# Design review of a nanobody against a Raineyella proteic killer suppression protein

The starting design was a 123-residue nanobody (VHH) modelled against a helical face of its target, the proteic killer suppression protein from Raineyella.

Target sequence: MRAVDKRLERLANDDAARTKQLGAQAARRLLLRINELKSCSSEAELRAGPGNWHPVLHDWPGCLAGRVSGDFRIIVELMNDGEPYWLIKEIGHAYEH

Starting design: QVQLVESGGGLAKPGGSLRLSCVATGTFRSINIMGWYRQAPGKDRELVAEIYSSGTIIYADSVKGRFTISRDDAKNAVYLQMSDLKSEDTAVYYCNILLQPANGPPHLLGEYWGQGTRVTVSS

Here is the predicted structure of the unmutated complex.
């Protein structure tokens, strides 16, 4: 599991930063999504789980969105450059273009 | 399979103290987050305090300096020492635990809630 920038990497890995930036409820939901990503190695496996993971065809082709809170989402892409890994592309209001 | 057993609630006077306890029982691998939420009548449930397996502790601003959270991983227990109680602390307090269940993929967390314990602070 990797992230496209250091802000997203910190949100994925730093318990205090996650809560400070998102508040406790959203931070807890994001932690749930992060651990689902660590436990799944395919889109089918991820979508079968509890995170309400869905494709985002127009704004994020080839990506899945997982629910964090109301309109807050985590956007990921399954990468394969030898081994599969999840790339975190955004955490925020993914549908608000 | 996982049950949370809460204790320690009750009636207190302003300025008093209470200690809440919650023990996770059953079959599971590891506990990530242990904490306490509270809900007063007519209000949304709110975080009071939580403690991560990393040692990170988060308090609501309204309880900082008055409440202390701790955990005992050998007993799978979390504690909330409440001091200098105020009438606004009156609520039902819920134990909340995020843990890795025994029967699931590695790293997947489940969320568990206690039944709630009532704390009443009245003059």
């Amino acid at each position: 599991m990797r992230a496209v920038d250091k802000r997203l990497e910190r949100l994925a890995n730093d318990d205090a930063a996650r809560t400070k930036q998102l508040g406790a409820q959203a931070a807890r939901r994001l932690l749930l999504r992060i651990n689902e990503l660590k436990s799944c190695s395919s889109e089918a496996e991820l979508r079968a789980g509890p995170g309400n993971w869905h494709p985002v065809l127009h704004d994020w082709p080839g990506c899945l969105a997982g629910r964090v809170s109301g309109d807050f989402r985590i956007i990921v892409e399954l990468m394969n450059d030898g081994e599969p890994y999840w790339l975190i592309k955004e955490i925020g209001h993914a549908y608000e273009h | 399979q996982v049950q949370l057993v809460e204790s320690g609630g009750g009636l207190a006077k302003p300025g008093g103290s209470l200690r809440l306890s919650c023990v996770a029982t059953g079959t599971f691998r590891s506990i990530n987050i242990m904490g306490w939420y509270r809900q007063a009548p007519g209000k949304d449930r709110e975080l009071v305090a939580e403690i991560y397996s990393s040692g990170t502790i988060i308090y609501a601003d309204s309880v900082k300096g008055r409440f202390t959270i701790s955990r005992d991983d050998a007993k799978n227990a979390v504690y909330l020492q409440m001091s200098d109680l105020k009438s606004e602390d009156t609520a039902v307090y819920y134990c909340n635990i995020l843990l890795q269940p025994a029967n699931g993929p590695p790293h997947l967390l489940g969320e568990y809630w206690g039944q709630g314990t009532r704390v009443t602070v009245s003059s």

All structures were predicted, and every effect was computed by comparing modelled interfaces, not measured. Numbering runs sequentially along each chain and follows no antibody scheme.

The binder's CDR2 covered target Asp15, Ala16 and Thr19, while its CDR3 lay along the helix from target Arg28 to Lys38. Between them, target Arg28 formed hydrogen bonds with binder Tyr37 and Asn96, rested against binder Leu98 and made a salt bridge with binder Glu111.

## Trial 1: His107Trp/Leu109Val

The takeaway for His107Trp/Leu109Val was that predicted binding deteriorated sharply. In the starting CDR3, His107 had touched target Lys38, and Leu109 had lain against target Leu31 and Asn35. The variant could not be placed reliably, so the cause may have been the added bulk, the shortened side chain or both. The starting design remained the current lead.

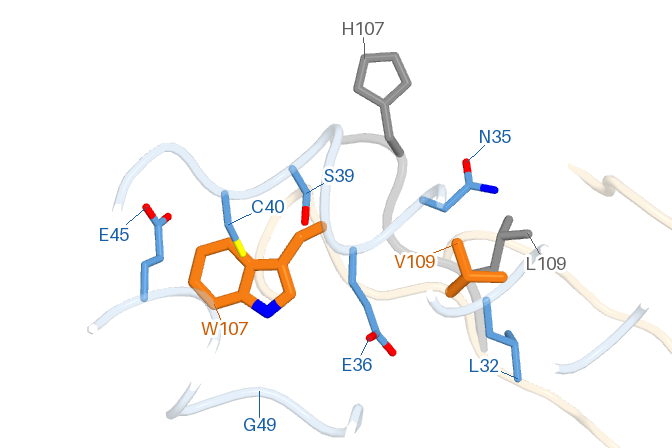
His107Trp/Leu109Val is overlaid on the earlier pose near target Leu32, Asn35, Glu36 and Ser39, with old side chains gray, new ones orange and target residues blue. In every panel, a dashed line is a polar contact in that particular model; the text counts only contacts that most of the models share.

## Trial 2: Tyr52His/Leu108Asn

As a result of Tyr52His/Leu108Asn, predicted affinity was lost. Tyr52 in CDR2 had leaned on target Asp15, and Leu108 in CDR3 on target Glu36. Both replacements offered less nonpolar surface, but the modelled pose was too uncertain to show which mattered. Neither was kept.

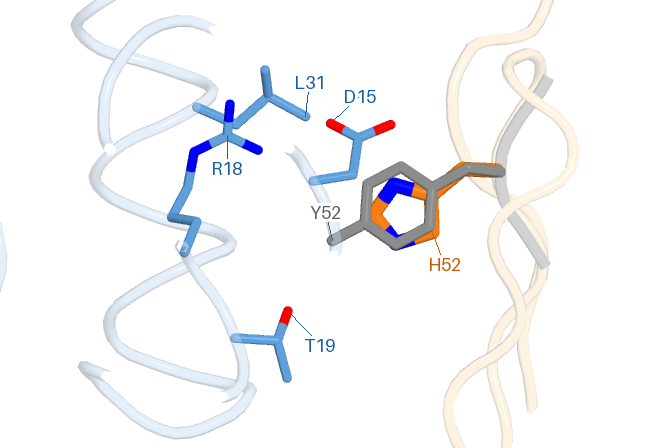
Tyr52His is shown with target Asp15, Arg18, Thr19 and Leu31.

## Trial 3: Ile58Leu

After Ile58Leu, the binder showed a computed gain in affinity over the current lead. This CDR2 side chain kept its contact with target Thr19 and reached target Ala24, while binder Tyr52 also met Thr19. Moving the side chain's branch point apparently improved the fit enough to outweigh lost framework packing, by Tyr37 on target Arg28 and Leu47 on target Ala24. The variant became the current lead.

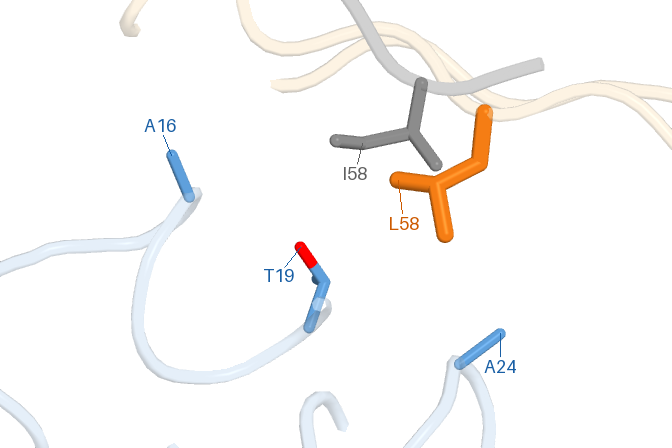
Ile58Leu is shown with target Ala16, Thr19 and Ala24.

## Trial 4: Tyr52Phe

Computationally, the binder carrying Tyr52Phe bound less favorably than the current lead. Without its hydroxyl, the ring still touched target Asp15 but lost target Thr19. New contacts from binder Leu47 to target Ala24 and binder Leu58 to target Ala16 seemingly did not compensate, and tyrosine stayed.

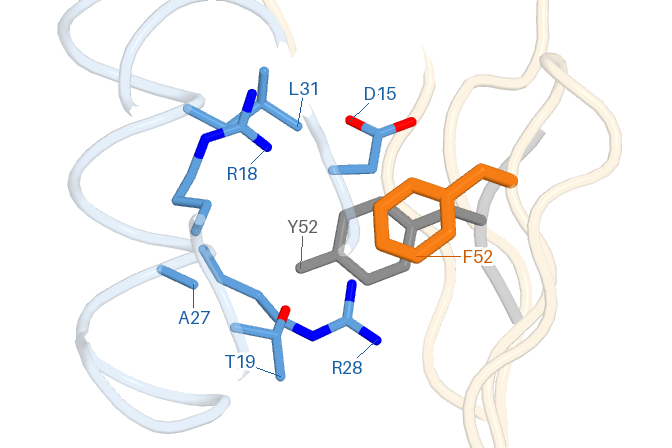
Tyr52Phe is shown among target Asp15, Arg18, Thr19 and Leu31.

## Trial 5: Leu58Arg

With Leu58Arg in place, the binder was predicted to hold the target far more loosely. Leucine had fitted against target Thr19 and Ala24, whereas the arginine variant had no dependable pose. A long, charged side chain probably suited this small, uncharged patch poorly. The current lead was unchanged.

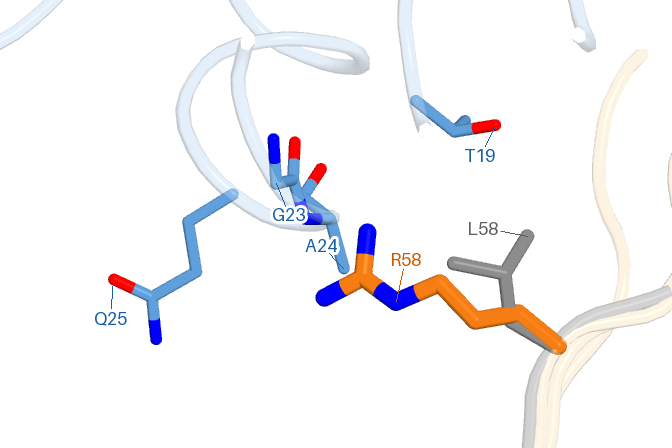
Leu58Arg is overlaid on the earlier pose beside target Thr19, Gly23, Ala24 and Gln25.

## Trial 6: Leu58Tyr/Leu108Asn

For Leu58Tyr/Leu108Asn, the upshot was weaker predicted binding. Binder Tyr58 retained target Ala24, but both it and binder Tyr52 lost target Thr19. In CDR3, Asn108 made no consistent contact where leucine had touched target Glu36. Either loss of packing could explain the result, and the pair was dropped.

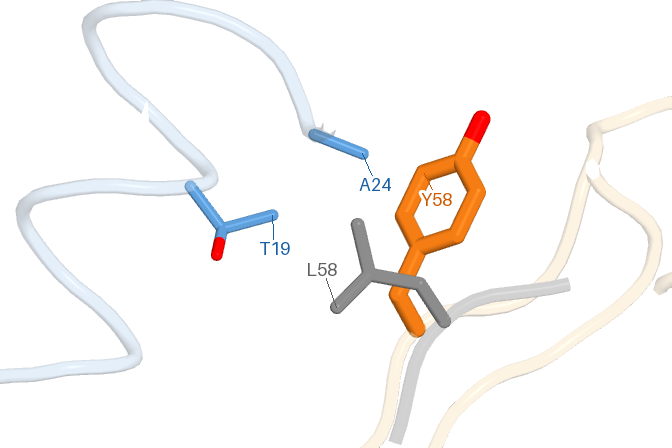
Leu58Tyr is shown with target Thr19 and Ala24.

## Trial 7: Thr56Gln/Leu98Trp

Thr56Gln/Leu98Trp resulted in a large loss of predicted affinity. Thr56 in CDR2 had covered target Asp15 and Ala16, and Leu98 in CDR3 had sat against target Arg28 and Leu32. Tryptophan may have crowded the center of the interface, but no trustworthy pose emerged, and the glutamine could not be ruled out. Neither mutation was carried forward.

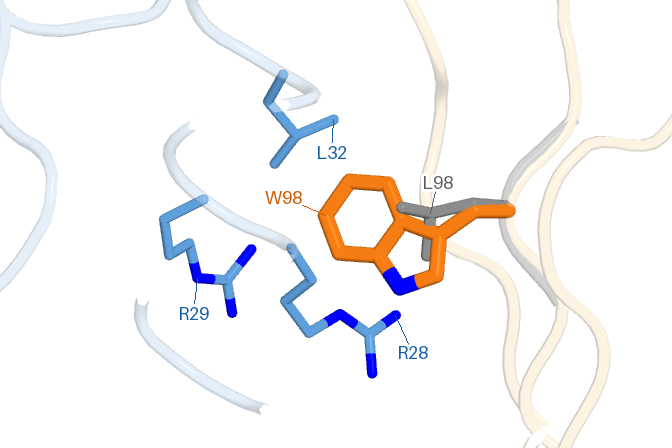
Leu98Trp is overlaid on the earlier pose near target Arg28, Arg29 and Leu32.

## Trial 8: Leu58Phe/His107Thr

After Leu58Phe/His107Thr, modelled affinity fell far below that of the current lead. Binder Leu58 had contacted target Thr19 and Ala24, and binder His107 target Lys38. A rigid ring might have fitted the first site badly, or threonine might have fallen short of the second. The variant's uncertain placement left this open, and it was set aside.

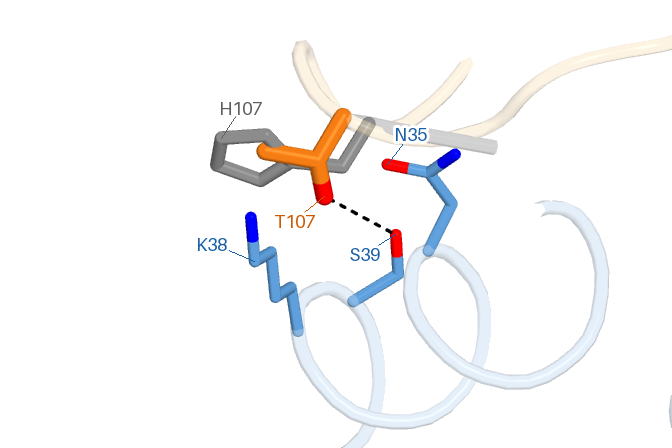
His107Thr is shown with target Asn35, Lys38 and Ser39.

## Trial 9: Leu58Glu

In the computation, the Leu58Glu binder compared very unfavorably with the current lead. Leucine's packing on target Thr19 and Ala24 gave way to an unresolved binding pose, so leucine stayed. Together with the arginine result, this suggested that the site resisted charge of either sign, perhaps because burying a charge strips away its water.

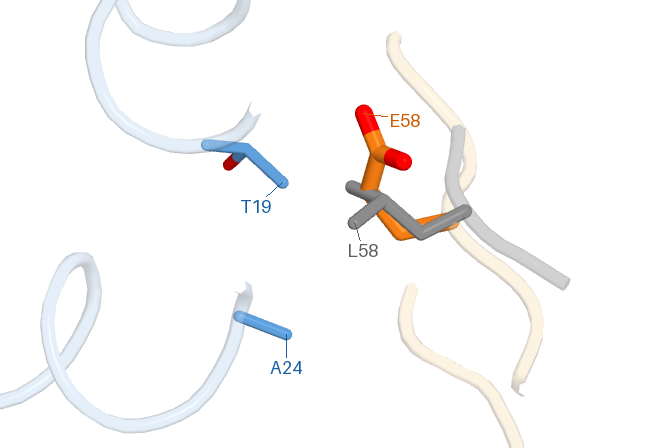
Leu58Glu is shown beside target Thr19 and Ala24.

## Trial 10: Ile33Val/Thr56Tyr

Once Ile33Val/Thr56Tyr was introduced, the binder was predicted to bind more tightly. Binder Tyr56 kept threonine's contacts with target Asp15 and Ala16 and extended to target Thr19, which binder Tyr52 gave up. In CDR1, Val33 only grazed target Leu31, where isoleucine had packed. The broad aromatic surface was a plausible source of the gain, though neither mutation was tested alone. Both entered the current lead.

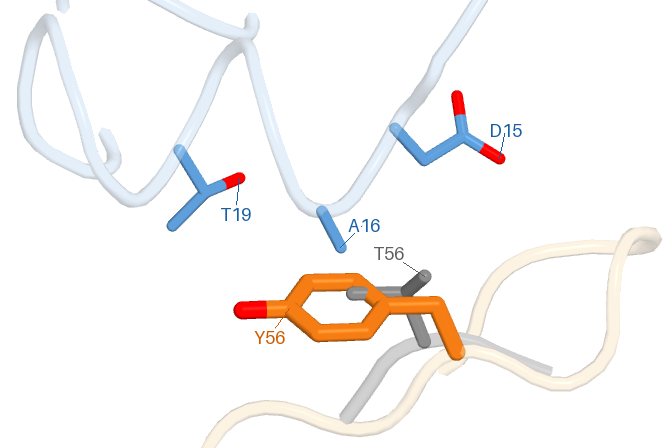
Thr56Tyr is shown with target Asp15, Ala16 and Thr19.

## Trial 11: Ser54Gly/Leu109Met

The takeaway for Ser54Gly/Leu109Met was a decline in computed binding. Glycine removed the hydrogen bond from Ser54 in CDR2 to target Asp15, while binder Met109 touched target Leu31 and Asn35 as leucine had. The missing bond seemed the likelier cause, although methionine may have contributed. The pair was not kept.

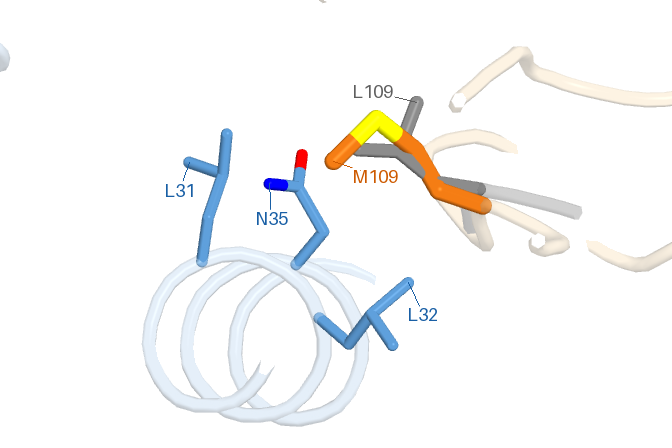
Leu109Met is shown with target Leu31, Leu32 and Asn35.

## Trial 12: Tyr56Glu

As a result of Tyr56Glu, predicted affinity dropped steeply. Binder Glu56 held on to target Ala16 but lost Asp15 and Thr19, probably because the ring was gone and the new carboxylate repelled the aspartate. Binder Glu50 gained a hydrogen bond to target Thr19 and binder Leu47 met target Ala24, without rescuing the variant. Tyrosine was retained.

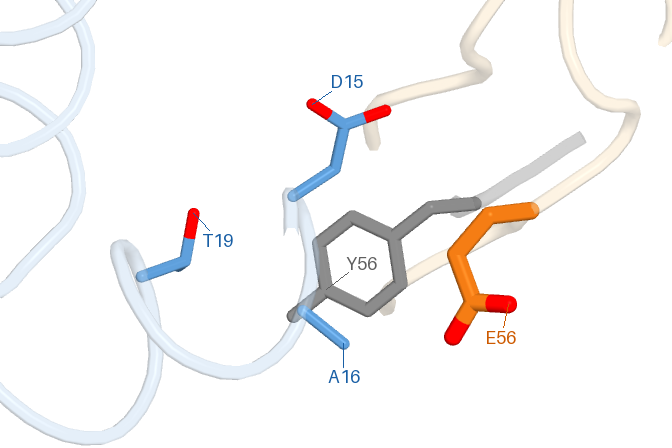
Tyr56Glu is shown beside target Asp15, Ala16 and Thr19.

## Trial 13: Leu58Asn/Leu108Phe

After Leu58Asn/Leu108Phe, the binder showed a predicted gain in affinity over the current lead. Binder Phe108 kept the contact with target Glu36 and reached Pro50 in a target loop, and proline rings often pack well against aromatic faces. Binder Asn58 merely brushed target Thr19 and Ala24, but binder Tyr37, Leu47 and Asn96 gained packing on target Gln25, Ala24 and Arg28, respectively. The benefit could have come from the ring's reach, a subtle reseating of the binder or both. This variant became the current lead.

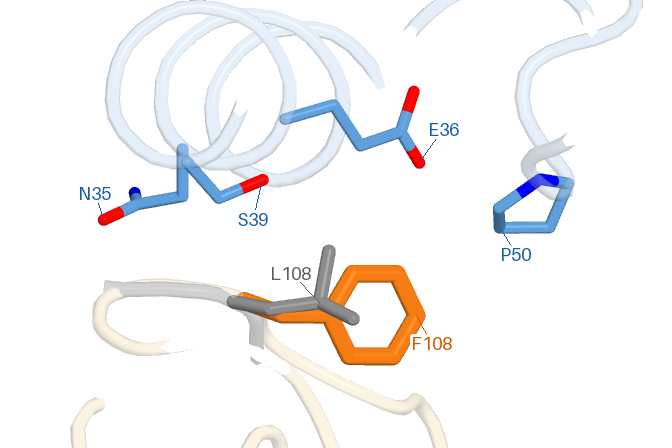
Leu108Phe is shown with target Asn35, Glu36, Ser39 and Pro50.

## Trial 14: Tyr52Phe

Computationally, the binder carrying Tyr52Phe now bound comparably to the current lead, which stayed in place. Either ring rested on target Asp15, and binder Asn58 gained contact with target Thr19. Unlike in trial 4, binder Tyr52 had no Thr19 contact to lose, since binder Tyr56 covered that residue. This may be why the hydroxyl had become dispensable.

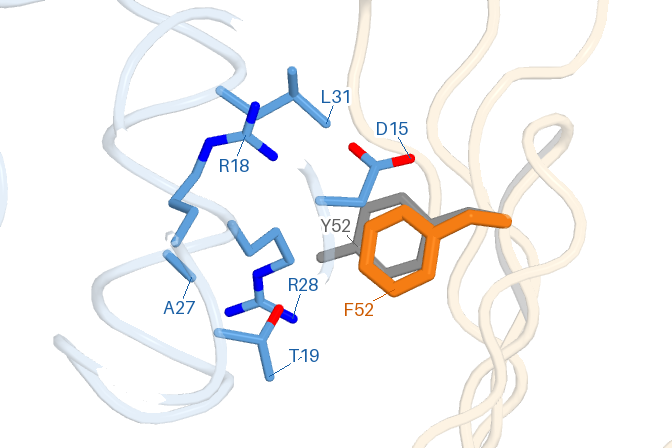
Tyr52Phe is shown with target Asp15, Arg18, Thr19 and Arg28.

## Trial 15: Asn96His

With Asn96His in place, the binder was expected to hold the target more loosely. Asn96 in CDR3 had hydrogen-bonded to target Arg28, including through a backbone atom, whereas histidine only lay against it. Binder Tyr37, Leu47 and Leu98 also lost their packing on target Gln25, Ala24 and Arg28, respectively. The compact amide appeared to help seat its neighbors, and it was kept.

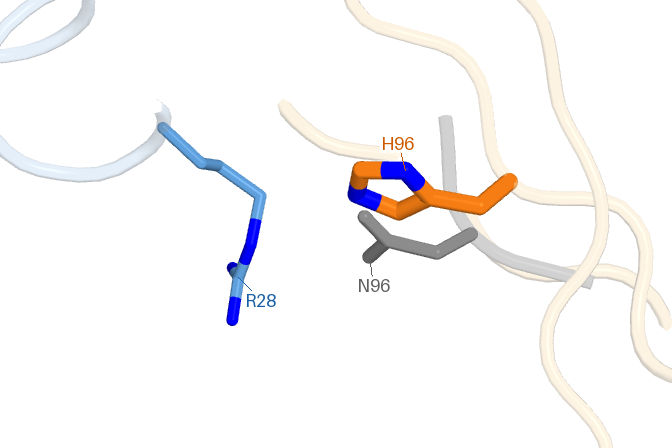
Asn96His is shown with target Arg28.

## Trial 16: Ser54His

For Ser54His, the upshot was that predicted binding deteriorated. Binder His54 preserved the hydrogen bond to target Asp15 and added packing against it, so the contacts did not explain the decline. Serine stayed.

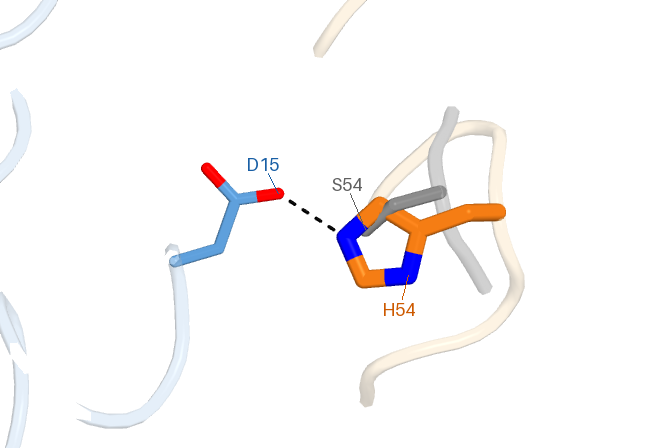
Ser54His is shown with target Asp15.

## The design carrying Ile33Val/Thr56Tyr/Ile58Asn/Leu108Phe

The best design overall came from trial 13. It had a confidently modelled interface and was predicted to bind far better than the start.

Final sequence: QVQLVESGGGLAKPGGSLRLSCVATGTFRSINVMGWYRQAPGKDRELVAEIYSSGYINYADSVKGRFTISRDDAKNAVYLQMSDLKSEDTAVYYCNILLQPANGPPHFLGEYWGQGTRVTVSS

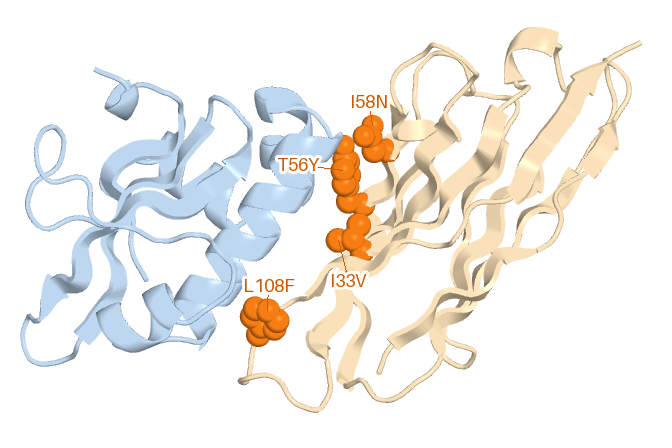
The whole complex is shown with the target pale blue, the binder pale orange and the side chains that differ from the start as orange spheres.

## What this target wants from a binder

At the center, the predictions favored enclosing target Arg28. In the final model it had hydrogen bonds from binder Asn96, a salt bridge from binder Glu50 and packing from binder Val33 and Leu98, while binder Glu111 paired with target Arg29. Framework Tyr37 and Leu47 rested on nearby target Gln25 and Ala24. Histidine was disfavored at binder position 96, and tryptophan at 98 remained suspect, though it was tried only in a pair.

Around target Asp15, Ala16 and Thr19, the models favored aromatic rings at binder positions 52 and 56 and a small hydrogen-bond donor, serine, at 54. Binder position 58 did best with a modest, uncharged side chain: leucine, or asparagine alongside Phe108. Variants with rings at 58 lost ground, but each carried a second mutation.

Along CDR3, the favored combination placed Phe108 against target Glu36 and Pro50, His107 against target Lys38, and Leu109 against target Leu31 and Asn35. These preferences rested on paired mutations, as did the case against asparagine at 108. The strongest predicted warnings from single mutations were to avoid an acidic side chain at binder position 56 and a charge of either sign at 58.